A nonpolar patch bordered by charges poses a double problem for a binder, which has to cover the greasy side chains without stranding the polar groups beside them. The site here, on 2-dehydro-3-deoxy-phosphogluconate aldolase from Flavobacteriales, was such a surface, formed by helices and adjoining loops, and the binder was an 89-residue miniprotein.

Target sequence: MKQNKIREVLSKHPVIPVVTFHAVEEVAPKMEQLIADGIFCIEITLRTPAAFDCIAEAKRLYGDRCSIGMGTVVSVSQIDKAVQLGIDFMVSPGLNATLAPAFEASGIAFIPGVATPSEIIEGLQFGWDTFKFFPANLFGGLAALKAYGQVFPAVKFCPTGGITEETHPDYLALDNIISVGGSWM

Starting binder: GFSFDDLEGAKVLESYSADRYDEDDGERTRVKYYSFELKSENGNKYLLIIAYHRVERDGDREETLYIVLVDKDDNLLFHLQETRYYSNN

The two are predicted to dock like this:
């Protein structure tokens, strides 16, 4: 299965909160709020020193009920750490040839990032067909995704960046959108 | 250049196994994953990943071996992905 079954993971979650934690004690209150709102997925960024501890805590407390993802993956050592933590999916803001074999070997579902047709084509050459479209608001948003649907009919996107609670349903209405990432949640 | 003969020792970083069954498509996935910190005779450090994936569905089986080697700066030095397919009539 492509990208270690990323589509099976993401198809369960129309919206994916992208959250940056600064301390482990923030994890449980946020996860309880998301669950109360009917959201059973989270992408935790690697932007803070506490990030790995927070991912571990989220997986420990909520891994049975929720899909726990690691965002901002840009190195092979971070992929190795994701395996150690047993997380459900990985997200990269981009793609390259160095990360590709490590993502595949990990056995963990993963979604690389693209913004342009050339990056989509490169991802297709790696054998991938599911991408973050990031940052969506800066690269043409809904209009770009409509155009990409005509050119890349087998590709699914998870647009992220600048999407709001009010605008996200317009994205989900497109046939080539699997999930929408955002920080409004 | 790099050679595997230059390596003096290995430190296991991760040893991981999984066995997952997907009821929706009847697919069973088994993963064995190992990562190692390796050192050359010159003291350079490397990350070696060796992984094996076995996917089974309706008597068909595919097995993939992964080998990935990077240095400390994430330069990809070597990788291998070999998939073999088996069918049970």
């Amino acid at each position: 299965m492509k990208q270690n079954k990323i589509r099976e993971v993401l198809s369960k979650h129309p919206v994916i909160p992208v959250v940056t934690f600064h301390a482990v004690e923030e994890v449980a209150p946020k996860m309880e709020q998301l669950i109360a709102d009917g959201i059973f997925c989270i992408e935790i960024t690697l932007r803070t020193p506490a990030a790995f501890d927070c991912i571990a805590e989220a997986k420990r407390l909520y891994g049975d009920r929720c899909s726990i993802g690691m965002g901002t993956v840009v190195s092979v050592s971070q992929i190795d750490k994701a395996v150690q933590l047993g997380i459900d999916f990985m997200v990269s803001p981009g793609l390259n040839a160095t990360l590709a074999p490590a993502f595949e070997a990990s056995g963990i579902a993963f979604i690389p990032g693209v913004a342009t047709p050339s990056e989509i084509i490169e991802g297709l050459q790696f054998g991938w067909d599911t991408f973050k479209f990031f940052p969506a608001n800066l690269f043409g948003g809904l209009a770009a995704l409509k155009a990409y649907g005509q050119v890349f009919p087998a590709v699914k996107f998870c647009p992220t960046g600048g999407i709001t609670e009010e605008t996200h349903p317009d994205y989900l209405a497109l046939d080539n959108i699997i999930s929408v990432g955002g920080s409004w949640m | 250049g790099f050679s595997f003969d230059d390596l003096e020792g290995a430190k296991v970083l991760e040893s991981y196994s999984a066995d997952r069954y997907d009821e929706d498509d009847g697919e069973r996935t088994r993963v064995k994953y190992y990562s190692f910190e390796l050192k050359s005779e010159n003291g350079n450090k490397y990350l070696l990943i060796i992984a094996y994936h076995r996917v089974e569905r309706d008597g068909d089986r595919e097995e993939t071996l992964y080998i990935v080697l990077v240095d400390k700066d994430d330069n990809l030095l070597f990788h291998l992905q070999e998939t073999r397919y088996y069918s049970n009539n």

All structures were computed, and whether a replacement strengthened, weakened or preserved binding was likewise calculated rather than measured.

The starting binder laid its β-strands across the helices. Its Tyr33 and Ser35 hydrogen-bonded to target Asp80, its nonpolar and aromatic side chains covered target Val76, Val83, Pro101 and Ala105, and its acidic edge paired with target Lys5. Each mutant was compared with its parent, the best design up to that point.

For the mutant carrying E14F/Y33W/S35L/L76F, the predicted association was strongly disfavored relative to the parent. No reliable bound structure emerged. In the parent, binder Glu14 had rested against target Gln84, and binder Leu76 against target Thr98 and Pro101. The replacements added bulk and changed both partners of target Asp80. Leucine cannot donate a side-chain hydrogen bond, and tryptophan holds its donor elsewhere than tyrosine does, so the carboxylate may have been left unsatisfied.

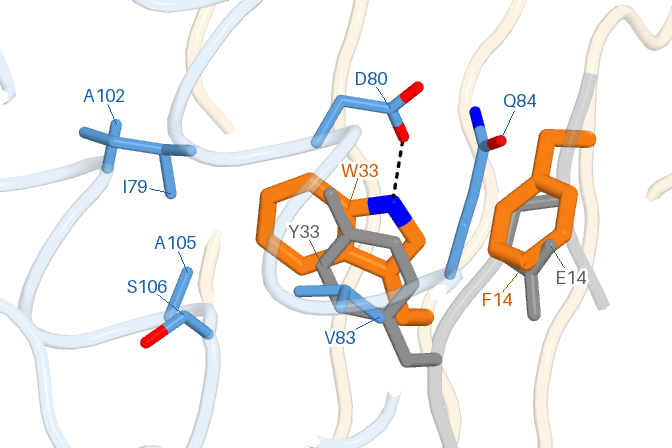
Y33W and E14F near target Asp80, Val83, Gln84 and Ala105, with old side chains gray, new ones orange and target residues blue. Here and below, any dashes link polar atoms that lie close in one sampled model; a bond that most other predictions lack is treated as absent in the text.

Y16W/D22V/L47N/V68D was predicted to bind about as well as the parent. Binder Trp16 spread beyond target Val83 onto Asp80 and Gln84. Meanwhile, binder Val22 gave up a salt bridge to target Lys5, along with an unfavorable approach to Glu8. The binder's polar Asn47 and Asp68 only grazed the surface, where leucine and valine had covered target Val76 and Pro101. Gains and losses may have cancelled, and the parent stayed.

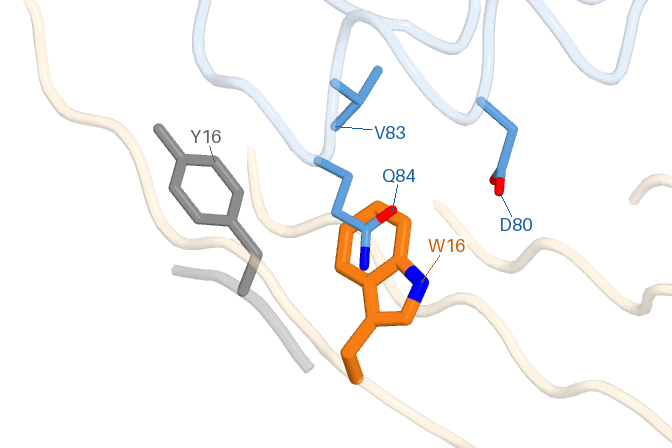
Y16W beside target Asp80, Val83 and Gln84, with the old binder laid onto the new pose.

For Y16E/Y33F/Y66L/D74V, the computed outcome was sharply negative, and the binder found no convincing placement. Its Phe33 lacked the hydroxyl for target Asp80, and its Val74 replaced an aspartate that had hydrogen-bonded to the backbone of target Val76. The binder also lost the rings that had covered target Val83, from position 16, and Glu104 and Ala105, from position 66. Any of these could have mattered.

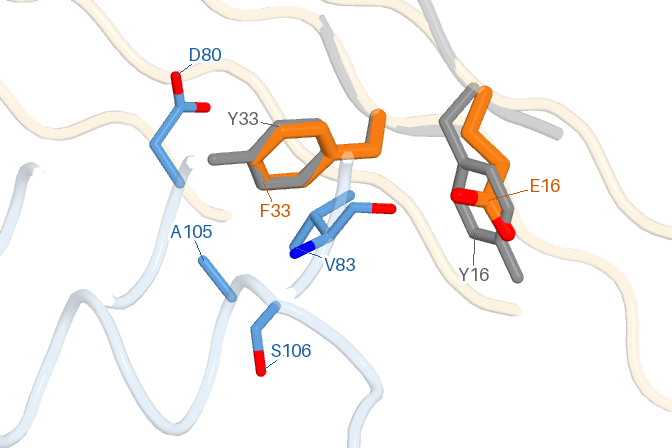
Y33F and Y16E near target Asp80, Val83, Ala105 and Ser106, with the mutant laid onto the parent's pose.

Y33R, on its own, was a large predicted regression from the parent. Binder Arg33 formed a salt bridge with target Asp80 and still lay against Val83 and Ser106, but it lost the tyrosine's contact with Ala105. I would infer that the position needed a rigid ring and a well-placed donor together. A flexible, charged side chain is costly to strip of water, and an ion pair need not repay that cost.

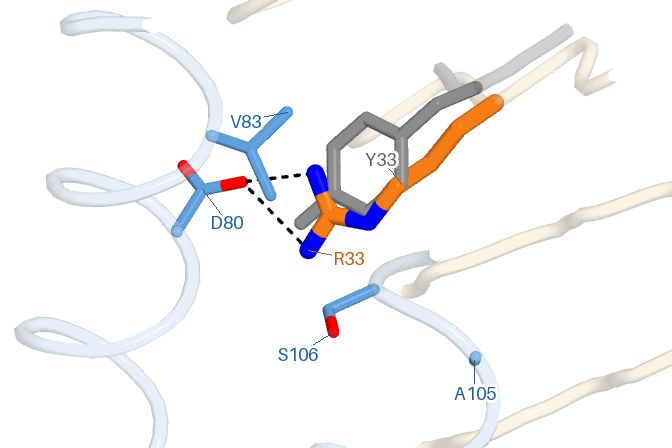
Y33R among target Asp80, Val83, Ala105 and Ser106.

The Y16M/H79T mutant gained predicted affinity and became the parent. Binder Met16 sat on target Val83 and binder Thr79 on target Pro101, just as their predecessors had. Methionine can adapt its shape to a small nonpolar neighbor, but the unchanged contacts did not explain the gain, and neither replacement could be credited separately.

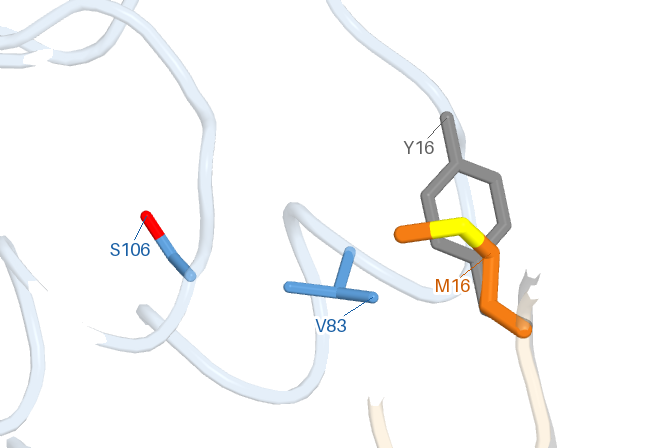
Y16M next to target Val83 and Ser106.

With R20K/E27D in place, the binder was expected to underperform the parent, and both replacements were dropped. Binder Arg20 had only brushed target Gly107, and lysine made no lasting contact. Binder Asp27 lost the salt bridge that glutamate had made with target Lys5. Both replacements preserved charge, so the likely problem was reach, aspartate being one methylene shorter.

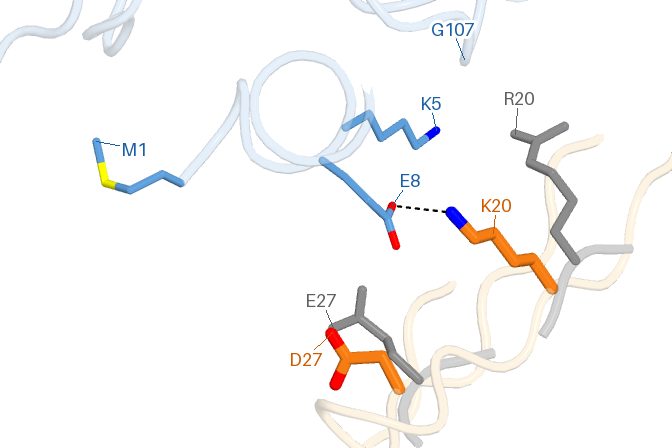
E27D and R20K with target Met1, Lys5, Glu8 and Gly107.

For L76M, the modelled association was favored over the parent, and this replacement was carried forward. Binder Met76, in a loop, kept the contact with target Thr98 but let go of Pro101. Elsewhere, binder Met16 took over from Glu14 against target Gln84, binder Asp74 gained a hydrogen bond to the backbone of target Ser77, and binder Leu47 left target Val76. The benefit may have come from this resettling, since the local contacts did not account for it.

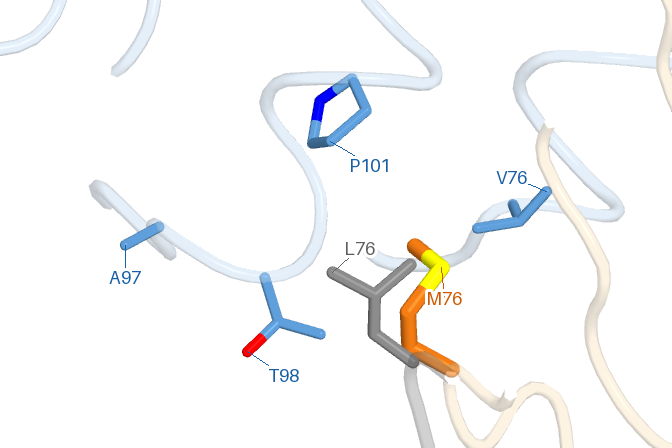
L76M near target Val76, Ala97, Thr98 and Pro101.

T29L/L47K was predicted to bind far more weakly than the parent and gave no dependable model of the complex. Binder Thr29 had hydrogen-bonded to target Lys5, which a leucine side chain cannot do. Binder Leu47 had been lying against target Asp80, so lysine might seem a natural partner, but any attraction did not rescue the pair. Polarity alone was a doubtful explanation, because asparagine had been tolerated at 47 in another combination.

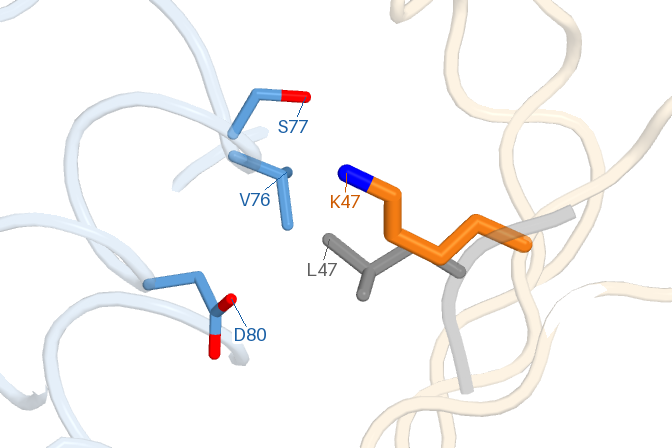
L47K near target Val76, Ser77 and Asp80, with the mutant laid onto the parent's pose.

The computed effect of T29D/I49R/V70L/M76Y was strongly negative, again without a trustworthy complex. In the parent, binder Ile49 had lightly touched target Val76, Asp80 and Ala105, while binder Val70 and Met76 covered target Val76 and Thr98, respectively. Enlarging all three, and putting a charge at 49, could have crowded this largely nonpolar region. The binder's threonine partner for target Lys5 was replaced too, so the cause remained unresolved.

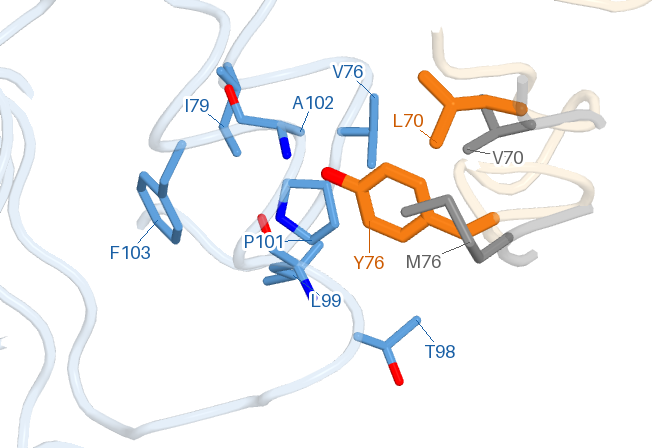
M76Y and V70L near target Val76, Thr98 and Pro101, with the mutant laid onto the parent's pose.

M16L/R20L/T29I/I49A marked a steep predicted decline from the parent, and its binding geometry could not be established. In this parent, binder Arg20 had hydrogen-bonded to the backbone of target Ser106 and leaned on Ile108, and binder Thr29 had bonded to target Lys5. Aliphatic side chains could supply neither bond. The binder's Leu16 also reshaped the cover for target Val83 and Gln84, and its Ala49 may have left a gap.

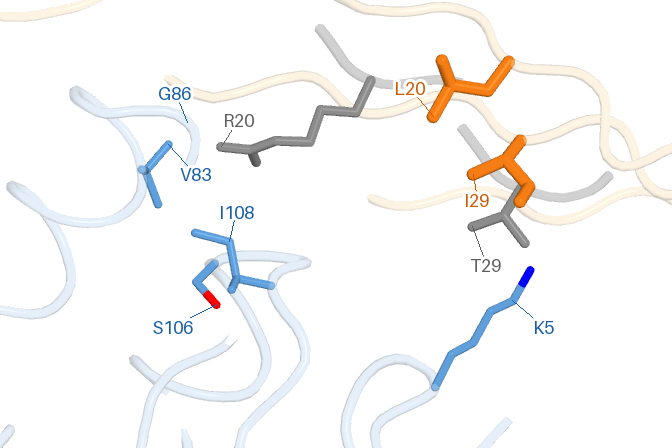
R20L and T29I near target Lys5, Ser106 and Ile108, with the mutant laid onto the parent's pose.

The E37Y/V55I/M76L/Q81E mutant gained computed affinity and became the parent. Binder Glu37 had made no persistent contact, whereas Tyr37 lay against target Asp80 and hydrogen-bonded to it. The restored binder Leu76 again spanned target Thr98 and Pro101, and binder Leu47 and Asp74 returned to target Val76. Binder positions 55 and 81 remained uninvolved. Exchanging an acid for a neutral donor near a carboxylate was the most plausible benefit, especially as leucine at 76 had earlier lost to methionine, but Y37 was never tested as a lone replacement.

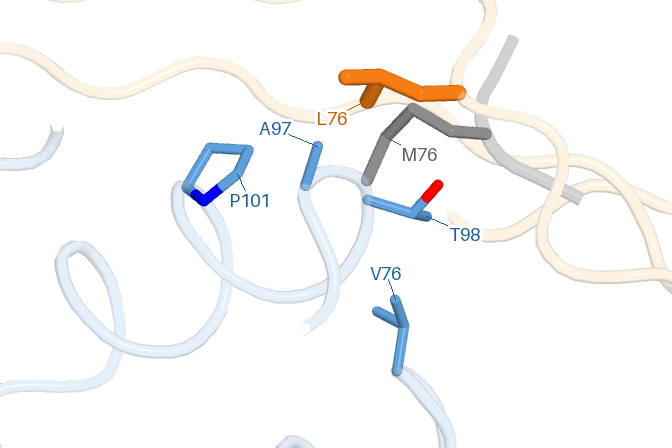
M76L near target Val76, Ala97, Thr98 and Pro101.

With R20F/Y33F/V68T/L76F in place, the binder was predicted to fall far short of the parent, with no well-defined docking. Its Phe33 again removed a donor to target Asp80. Its Thr68 put a hydroxyl where valine had met target Pro101, and its Phe76 added bulk where leucine had fitted against target Thr98 and Pro101. Binder Arg20 had made only glancing contacts. The result agreed with a need for Tyr33 without isolating it.

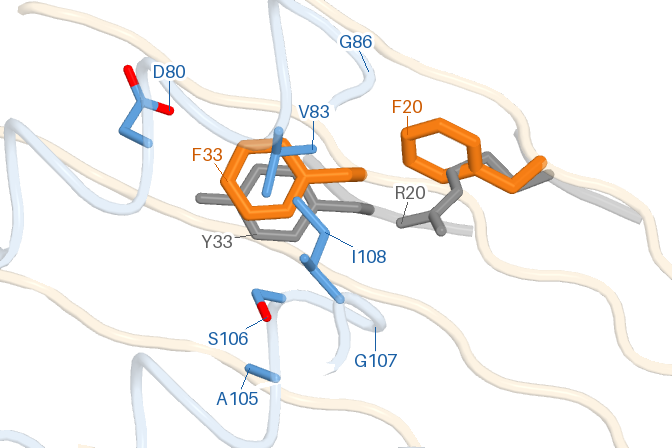
Y33F and R20F near target Asp80, Val83, Ser106 and Ile108.

For I49M, the predicted association was on par with the parent, which was retained. Binder Ile49 had skimmed target Val76, Ala102 and Ala105, while methionine settled against target Val76, Ile79, Asp80 and Ala102. The fuller contact may have been offset by the cost of ordering a flexible chain in place of a β-branched residue well suited to a strand.

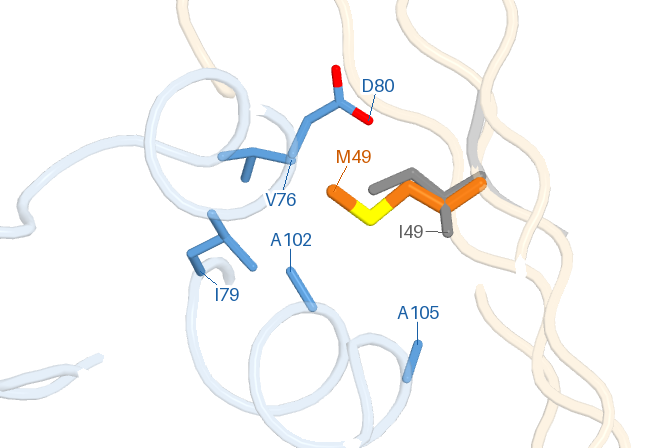
I49M among target Val76, Ile79, Asp80, Ala102 and Ala105.

M16Y/R20D/Y66F/L76V was predicted to bind more weakly than the parent and was set aside. Binder Tyr16 kept target Val83 and Gln84, and binder Phe66 kept target Glu104 and Ala105, while binder Asp20 made no stable contact. The shorter binder Val76 reached target Thr98 but not Pro101, and binder Asp74 lost its hold on target Val76. Loosening of this loop was a possible cause, although methionine had also missed the proline and fared well.

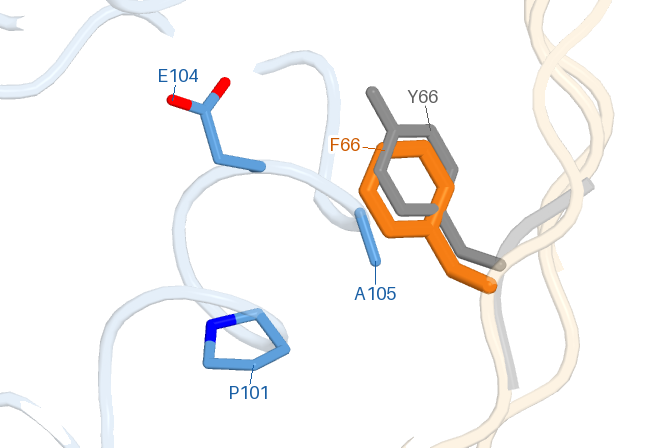
Y66F beside target Pro101, Glu104 and Ala105.

The computed outcome for E27Q/Y37Q was a large loss against the parent. Binder Gln27 merely brushed target Met1 and Lys5, where glutamate had formed a salt bridge, and binder Gln37 no longer engaged target Asp80. Binder Asp22 picked up target Lys5 but also approached the like-charged Glu8. The amides apparently could not stand in for the charge and the phenol, though their separate costs were unknown.

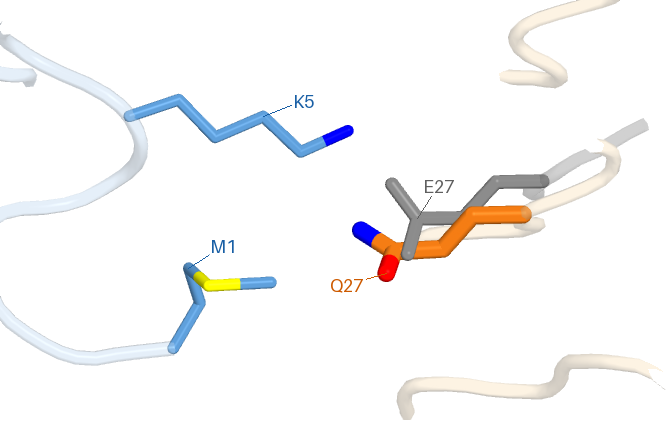
E27Q near target Met1 and Lys5.

The best design was therefore the E37Y/V55I/M76L/Q81E mutant. It differed from the start by Y16M/E37Y/V55I/H79T/Q81E, had a confidently modelled interface, and was predicted to bind far better than the starting binder.

Final binder: GFSFDDLEGAKVLESMSADRYDEDDGERTRVKYYSFYLKSENGNKYLLIIAYHRIERDGDREETLYIVLVDKDDNLLFTLEETRYYSNN

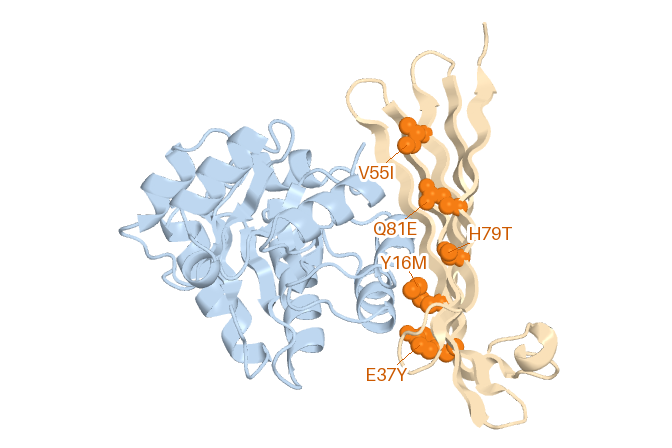
The whole final complex, with the target pale blue, the binder pale orange and side chains that differ from the start as orange spheres.

The predictions favored surrounding target Asp80 with neutral hydroxyl donors, from binder Tyr33, Ser35 and Tyr37. Tyr33, whose ring also covered target Val83, Ala105 and Ser106, was the best-supported requirement. At the edge, they favored a full-length glutamate at binder position 27 for target Lys5, and the best design kept the binder's His53 and Asp74 bonded to the backbone of target Ala105 and Val76, respectively.

Around these polar anchors, the favored designs used moderate nonpolar side chains: binder Met16 on target Val83, binder Leu47 and Val70 on target Val76, and binder Val68 on target Pro101. Binder Ala51 and Tyr66 covered target Ala105, and leucine or methionine suited binder position 76 beside target Thr98. The clearest thing to avoid was arginine at binder position 33, despite its salt bridge. On the weaker evidence of combined replacements, the predictions also argued against removing donors to target Asp80, shortening or neutralizing binder Glu27, replacing binder Thr29, and placing an aromatic ring at binder position 76.